# Fitting a nanobody to an F420-dependent oxidoreductase

The target is a TIGR03618 family F420-dependent PPOX class oxidoreductase from Actinomycetes. The nanobody's site on it consists mainly of two stretches where a helix gives way to a loop.

Target sequence: MSVEFTAAVASILDAPEFATLATLQPDGQPQLSVVWLARDGDDLLMSTVKGRQKHRNLGRDPRATVLVYPKANPYSYVEVRGTVTMTEEGGRELIDRLNLQYTGGDRYTMDDGSDNVRVVIRLTPSKVIAL

Starting nanobody: QVQLVESGGALVQPGGSLRLSCAASGFTTPIKAVRWYRQAPGKEREWVAGMGVFNGITSYEDSVKGRFTISRDDARNTVYLQMNSLKPEDTAVYYCNVYNNRSYWGQGTQVTVSS

The two are predicted to dock like this:
Amino acid sequence: MSVEFTAAVASILDAPEFATLATLQPDGQPQLSVVWLARDGDDLLMSTVKGRQKHRNLGRDPRATVLVYPKANPYSYVEVRGTVTMTEEGGRELIDRLNLQYTGGDRYTMDDGSDNVRVVIRLTPSKVIAL
Amino acid sequence: QVQLVESGGALVQPGGSLRLSCAASGFTTPIKAVRWYRQAPGKEREWVAGMGVFNGITSYEDSVKGRFTISRDDARNTVYLQMNSLKPEDTAVYYCNVYNNRSYWGQGTQVTVSS
Repeated sequence: MSVEFTAAVASILDAPEFATLATLQPDGQPQLSVVWLARDGDDLLMSTVKGRQKHRNLGRDPRATVLVYPKANPYSYVEVRGTVTMTEEGGRELIDRLNLQYTGGDRYTMDDGSDNVRVVIRLTPSKVIAL
Repeated sequence: QVQLVESGGALVQPGGSLRLSCAASGFTTPIKAVRWYRQAPGKEREWVAGMGVFNGITSYEDSVKGRFTISRDDARNTVYLQMNSLKPEDTAVYYCNVYNNRSYWGQGTQVTVSS
């Protein structure tokens, strides 16, 4: 069910490169978006806002795929397929953690003044494909 | 093993400039982000500026935007904070911080802005 990452794969997943998240539309068409990525052991963490398309898609069909690669060598890409669980608990903490590792900022401020509810996306890998 | 050593703190008049340096050594895995914090007397330590190492994105506290610039020299493994148009409210101990899944802190360097 879950898989362990090799050291080479973990190194790519741990670098704060931009990742692509694929979710499934009601008709099965993939929907793609750019996300910030963090690793928690053998799981991948991403942030969304309640009610966005990817949040709606994952609530209906929890299958997801993540693609990430080093900007300096994109042929060393990693594809992670798996299933998602989601929770609002820890949503603020996660977006602040992602903001820190991608920008060096202490607090994510782009939600200030909005009604946004941050949601933790936890992807449990079932298959890892690396070139 | 990991060491962060700040330097460049000084006494300067309002309107002056300083460049702080932070020499980083002893890291065995790639650094993810670099940051500067400051702590004025009687206040909590506050974030000033940050940079994502892999993407080069910089961020700044509102009160320093346009006056301070964070930068990094990979060849010397050194982080800088260029501080221009200094004000008395910038008086603080400035700390370098390096993030690699945990924070590493320098010991700080004193900046004093006074006429």

Numbering runs sequentially along each chain, not by an antibody scheme. The two target stretches are Asp14 to Phe18 and Leu100 to Asp106, and the binder meets them with its three CDR loops and framework residues Tyr37 and Trp47. Nothing here was tested in a laboratory, so all structures and effects on binding are computed predictions. Each step mutates the best design so far, initially the starting nanobody.

## 1. Lys32→Asn

In CDR1, binder Lys32 hydrogen-bonds to the backbone of target Asp14 and rests against Pro16. What does a shorter, neutral side chain do here?

Result: The variant is predicted to bind far more weakly. Asn32 still meets target Pro16 but loses the hydrogen bond, probably for lack of reach.

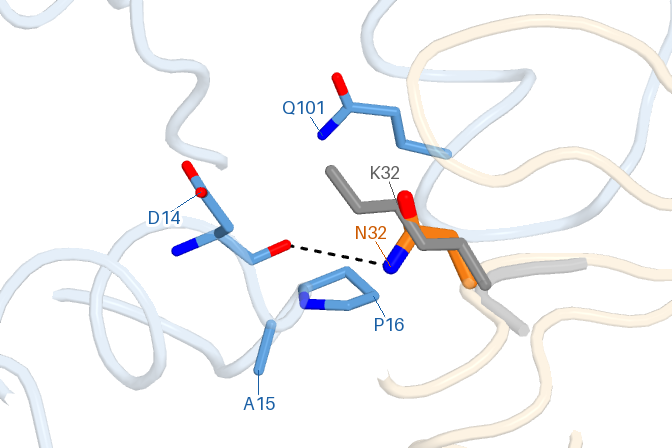
Lys32→Asn, with the old side chain in gray, the new one in orange, and target Asp14, Ala15, Pro16 and Gln101 in blue. The close-ups each come from a single predicted structure, whose polar contacts are dashed; the discussion ignores those that don't recur across predictions.

## 2. Arg35→Lys

Binder Arg35, also in CDR1, forms a salt bridge with target Asp106 and lies against Leu100 and Gly104. How does another positive residue compare?

Result: The modelled interaction gets weaker. Lysine keeps the same partners, and binder Ile57 even gains target Phe18, so the contacts do not explain the loss. Arginine's broad, flat charged group may simply fit better.

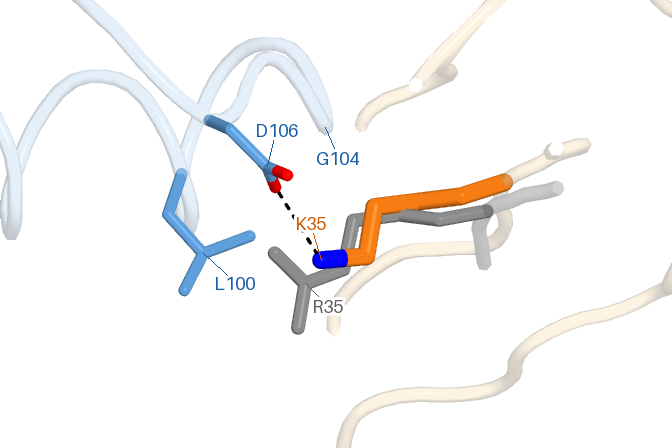
Arg35→Lys beside target Leu100, Gly104 and Asp106.

## 3. Gly52→His

In CDR2, binder Gly52 only grazes target Tyr102, Thr103 and Gly104. What happens when it acquires a ring?

Result: This design ranks far lower. It cannot be placed reliably on the target, which suggests that the ring has no room.

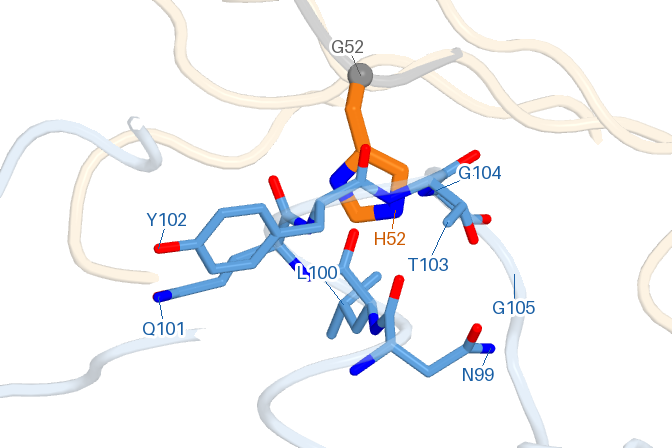
Gly52→His laid onto the earlier design's pose, with target Asn99 through Gly105.

## 4. Phe54→Val

Binder Phe54, in CDR2, sits against target Ala15 and Pro16. How does a smaller, branched hydrophobic residue fare?

Result: The variant is predicted to bind more tightly and becomes the best design so far. Val54 contacts target Pro16 and Glu17, while binder Ile57 picks up target Phe18. A compact side chain may let CDR2 settle more comfortably along this stretch.

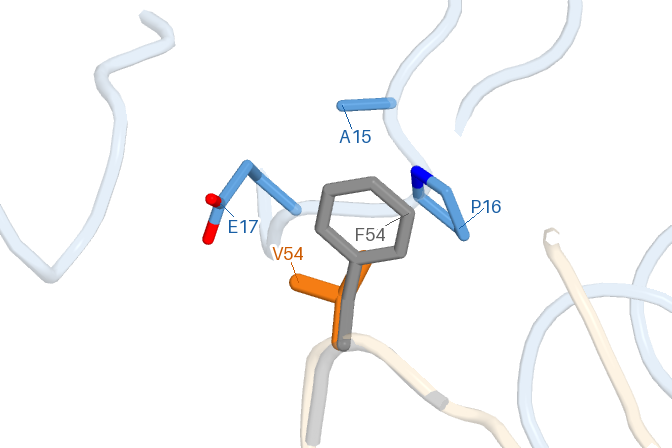
Phe54→Val beside target Ala15, Pro16 and Glu17.

## 5. Gly50→Phe

Binder Gly50, in CDR2, makes only glancing contact with target Thr103 and Gly104. What does an aromatic side chain change?

Result: By the score, the variant is far inferior. No dependable binding arrangement emerges, perhaps because the ring occupies space that the target loop needs.

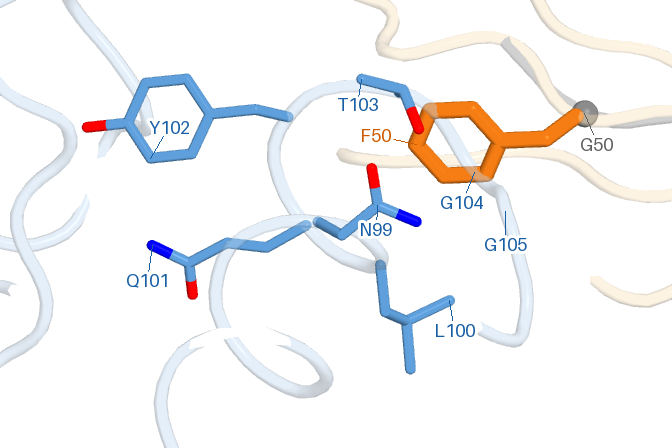
Gly50→Phe laid onto the earlier design's pose, with target Asn99 through Gly105.

## 6. Lys32→Phe

Binder Lys32 now touches target Gln101 as well as Pro16, and still bonds to the Asp14 backbone. What follows from trading its charged tip for a ring?

Result: Predicted binding is weaker. Phe32 retains the packing on target Pro16 and Gln101, but its side chain cannot donate a hydrogen bond. Asparagine loses the same bond, making it the likely source of lysine's advantage.

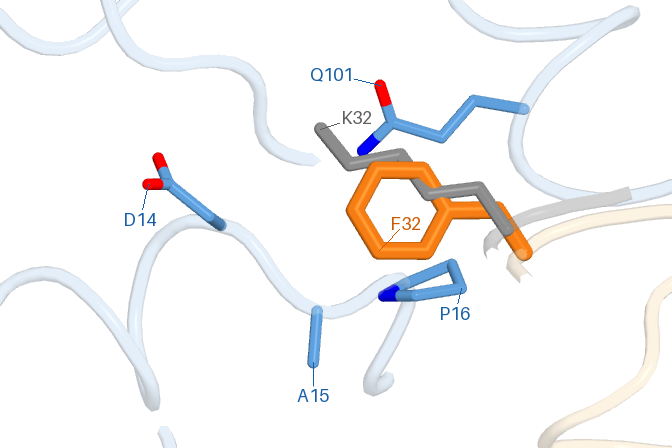
Lys32→Phe near target Asp14, Ala15, Pro16 and Gln101.

## 7. Gly50→Leu

Binder Gly50 lies at the edge of contact with target Thr103 and Gly104. How does leucine, more flexible than phenylalanine, behave there?

Result: It ranks far lower than the best design so far. Its placement is uncertain, as with phenylalanine, so bulk seems a likelier problem than ring shape.

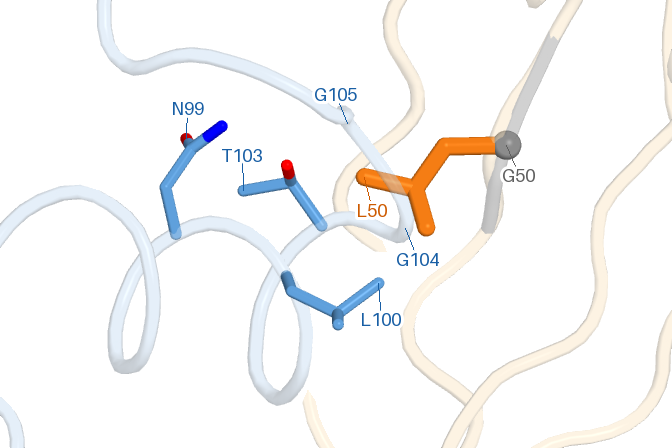
Gly50→Leu laid onto the earlier design's pose, near target Leu100, Thr103 and Gly104.

## 8. Asn55→Val

In the best design so far, binder Asn55 of CDR2 hydrogen-bonds to the backbone of target Pro16 and leans on Phe18. What does a nonpolar residue of similar size do?

Result: The modelled interaction gets stronger, and Val55 is carried forward alongside Val54. It nestles against target Glu17, Phe18 and Tyr102, while binder Val54 gains target Ala15. Packing against aromatic residues from both stretches plausibly outweighs the lost hydrogen bond.

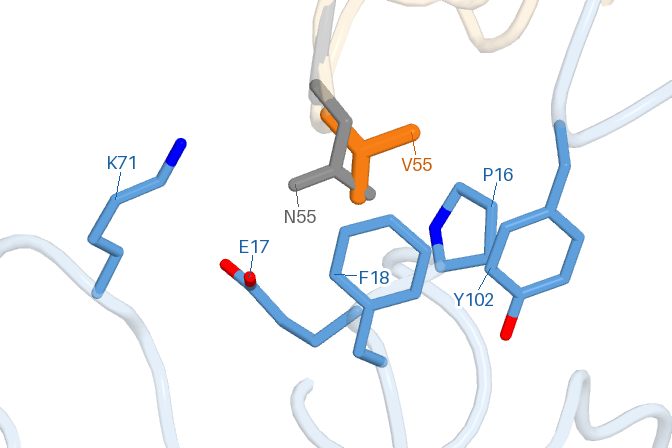
Asn55→Val among target Pro16, Glu17, Phe18, Lys71 and Tyr102.

## 9. Ser59→Gly

Binder Ser59, in CDR2, hydrogen-bonds to the backbone of target Thr103. What is the effect of removing its side chain?

Result: The variant is inferior by the score. Gly59 hardly reaches target Thr103, and the bond is gone. That loss probably accounts for the drop, though added flexibility could contribute.

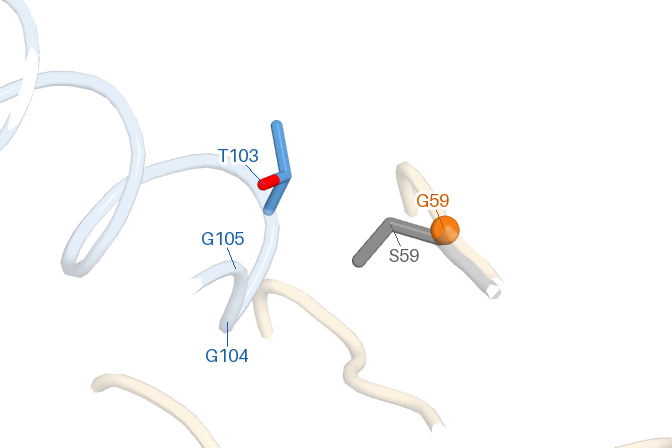
Ser59→Gly beside target Thr103, Gly104 and Gly105.

## 10. Tyr99→Thr

In CDR3, binder Tyr99 rests on target Leu100. How does a small, branched residue compare?

Result: The design is predicted to bind more weakly. Thr99 has no consistent contact with the target, apparently being too short to cover the leucine.

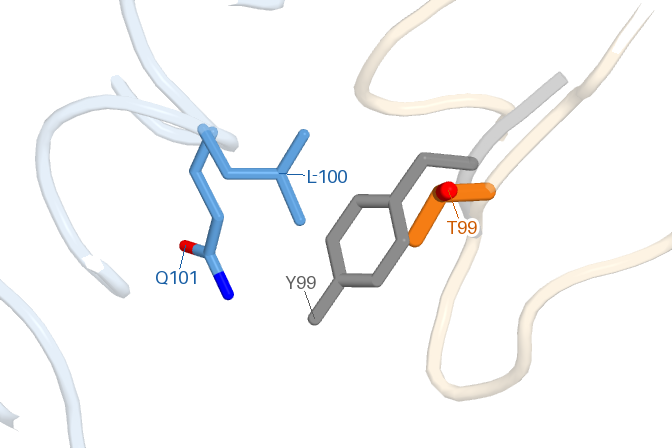
Tyr99→Thr with target Leu100 and Gln101.

## 11. Tyr99→Asn

Binder Tyr99 offers target Leu100 an aromatic surface. What if it offers an amide instead?

Result: This variant ranks lower. Asn99 only brushes target Leu100, and together the two replacements suggest that this hydrophobic spot favors a large partner.

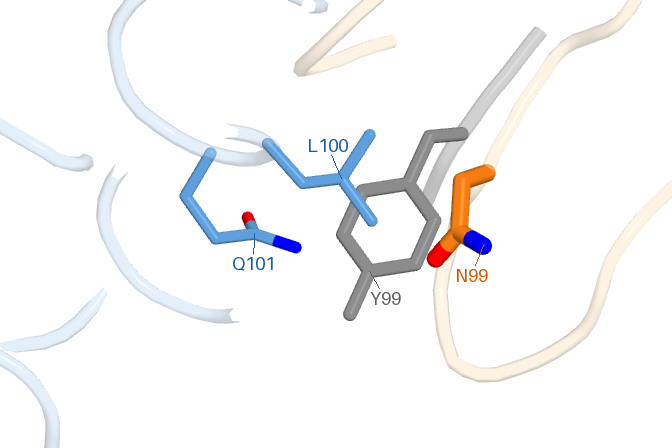
Tyr99→Asn with target Leu100 and Gln101.

## 12. Gly52→Arg

Binder Gly52 now skims target Gln101 through Gly104. What does a long, flexible, charged side chain do there?

Result: Predicted binding is much weaker. With no trustworthy placement, contacts cannot be assigned, but flexibility seems not to make up for the added volume.

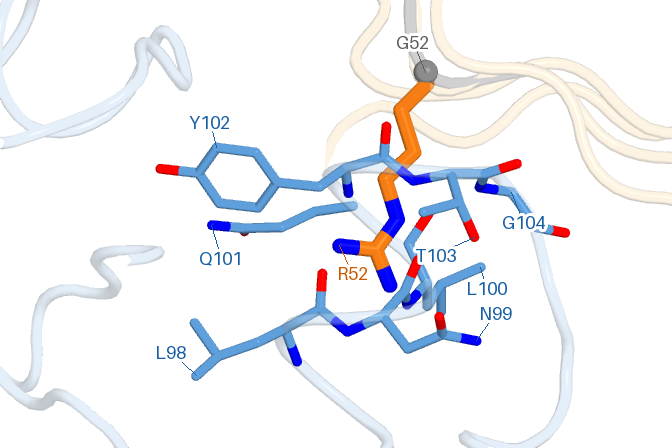
Gly52→Arg laid onto the earlier design's pose, with target Leu98 through Gly104.

## 13. Gly52→Asn

Asparagine can form hydrogen bonds with a protein backbone. How does it fare where binder Gly52 lightly meets target Gln101 through Gly104?

Result: The design is far inferior by the score. Its position on the target is unresolved, which again fits crowding at this spot.

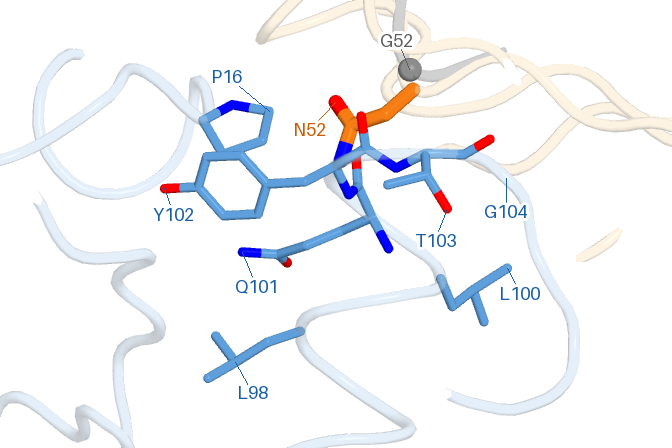
Gly52→Asn laid onto the earlier design's pose, near target Pro16 and Leu100 through Gly104.

## 14. Ile57→Val

Binder Ile57, in CDR2, touches target Phe18 and Thr103. What happens when it is trimmed by one carbon?

Result: The ranking is essentially unchanged, and isoleucine stays. Val57 keeps target Thr103 but loses Phe18, suggesting that the latter contact adds little from this position.

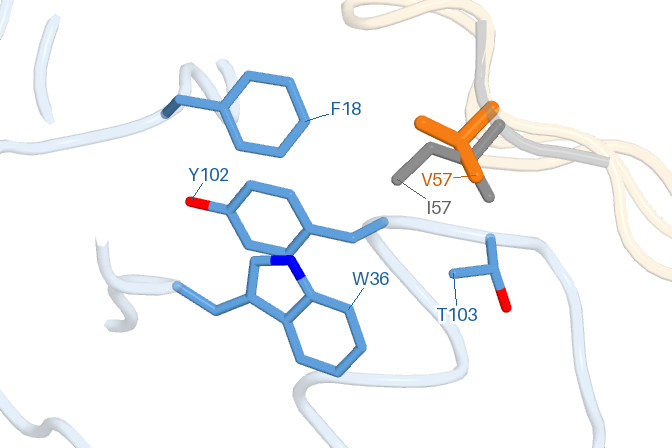
Ile57→Val near target Phe18, Trp36, Tyr102 and Thr103.

## 15. Gly52→Ser

Binder Gly52 is in faint contact with target Gln101 through Gly104. What does a side chain as small as serine's do?

Result: The variant ranks far lower and has no reliable placement. Since every replacement tried here behaves alike, the position may lack room for a side chain or need a backbone shape that only glycine readily adopts.

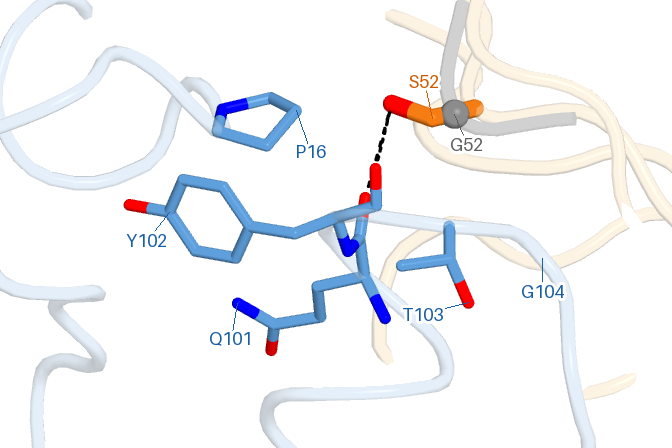
Gly52→Ser near target Pro16 and Gln101 through Gly104.

## The resulting design and what the target favors

The best design overall carries Phe54→Val + Asn55→Val. It is predicted to bind more tightly than the starting nanobody, and its interface is modelled with confidence.

Final sequence: QVQLVESGGALVQPGGSLRLSCAASGFTTPIKAVRWYRQAPGKEREWVAGMGVVVGITSYEDSVKGRFTISRDDARNTVYLQMNSLKPEDTAVYYCNVYNNRSYWGQGTQVTVSS

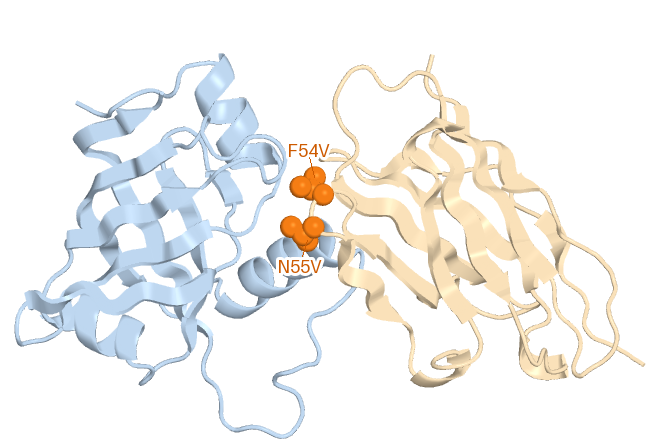
The final complex, with the target in pale blue, the binder in pale orange, and the side chains from Phe54→Val + Asn55→Val as orange spheres.

The predictions favor compact hydrophobic residues at binder positions 54 and 55, against target Ala15 to Phe18 and Tyr102. Isoleucine and valine serve about equally at binder position 57, while position 99 prefers tyrosine's large ring over target Leu100.

They also favor keeping the binder's polar anchors: Lys32 for the backbone of target Asp14, Arg35 for target Asp106, and Ser59 for the backbone of target Thr103. Binder Tyr37, Trp47 and Met51 add modelled hydrogen bonds to target Asp106, Gly104 and Thr103, respectively, though no mutation tests them.

Shortening the anchors at binder positions 32, 35 and 59 is disfavored, as is making position 32 nonpolar. Above all, the predictions favor leaving binder Gly50 and Gly52 in place, where the target loop passes close and every side chain tried carries a large cost.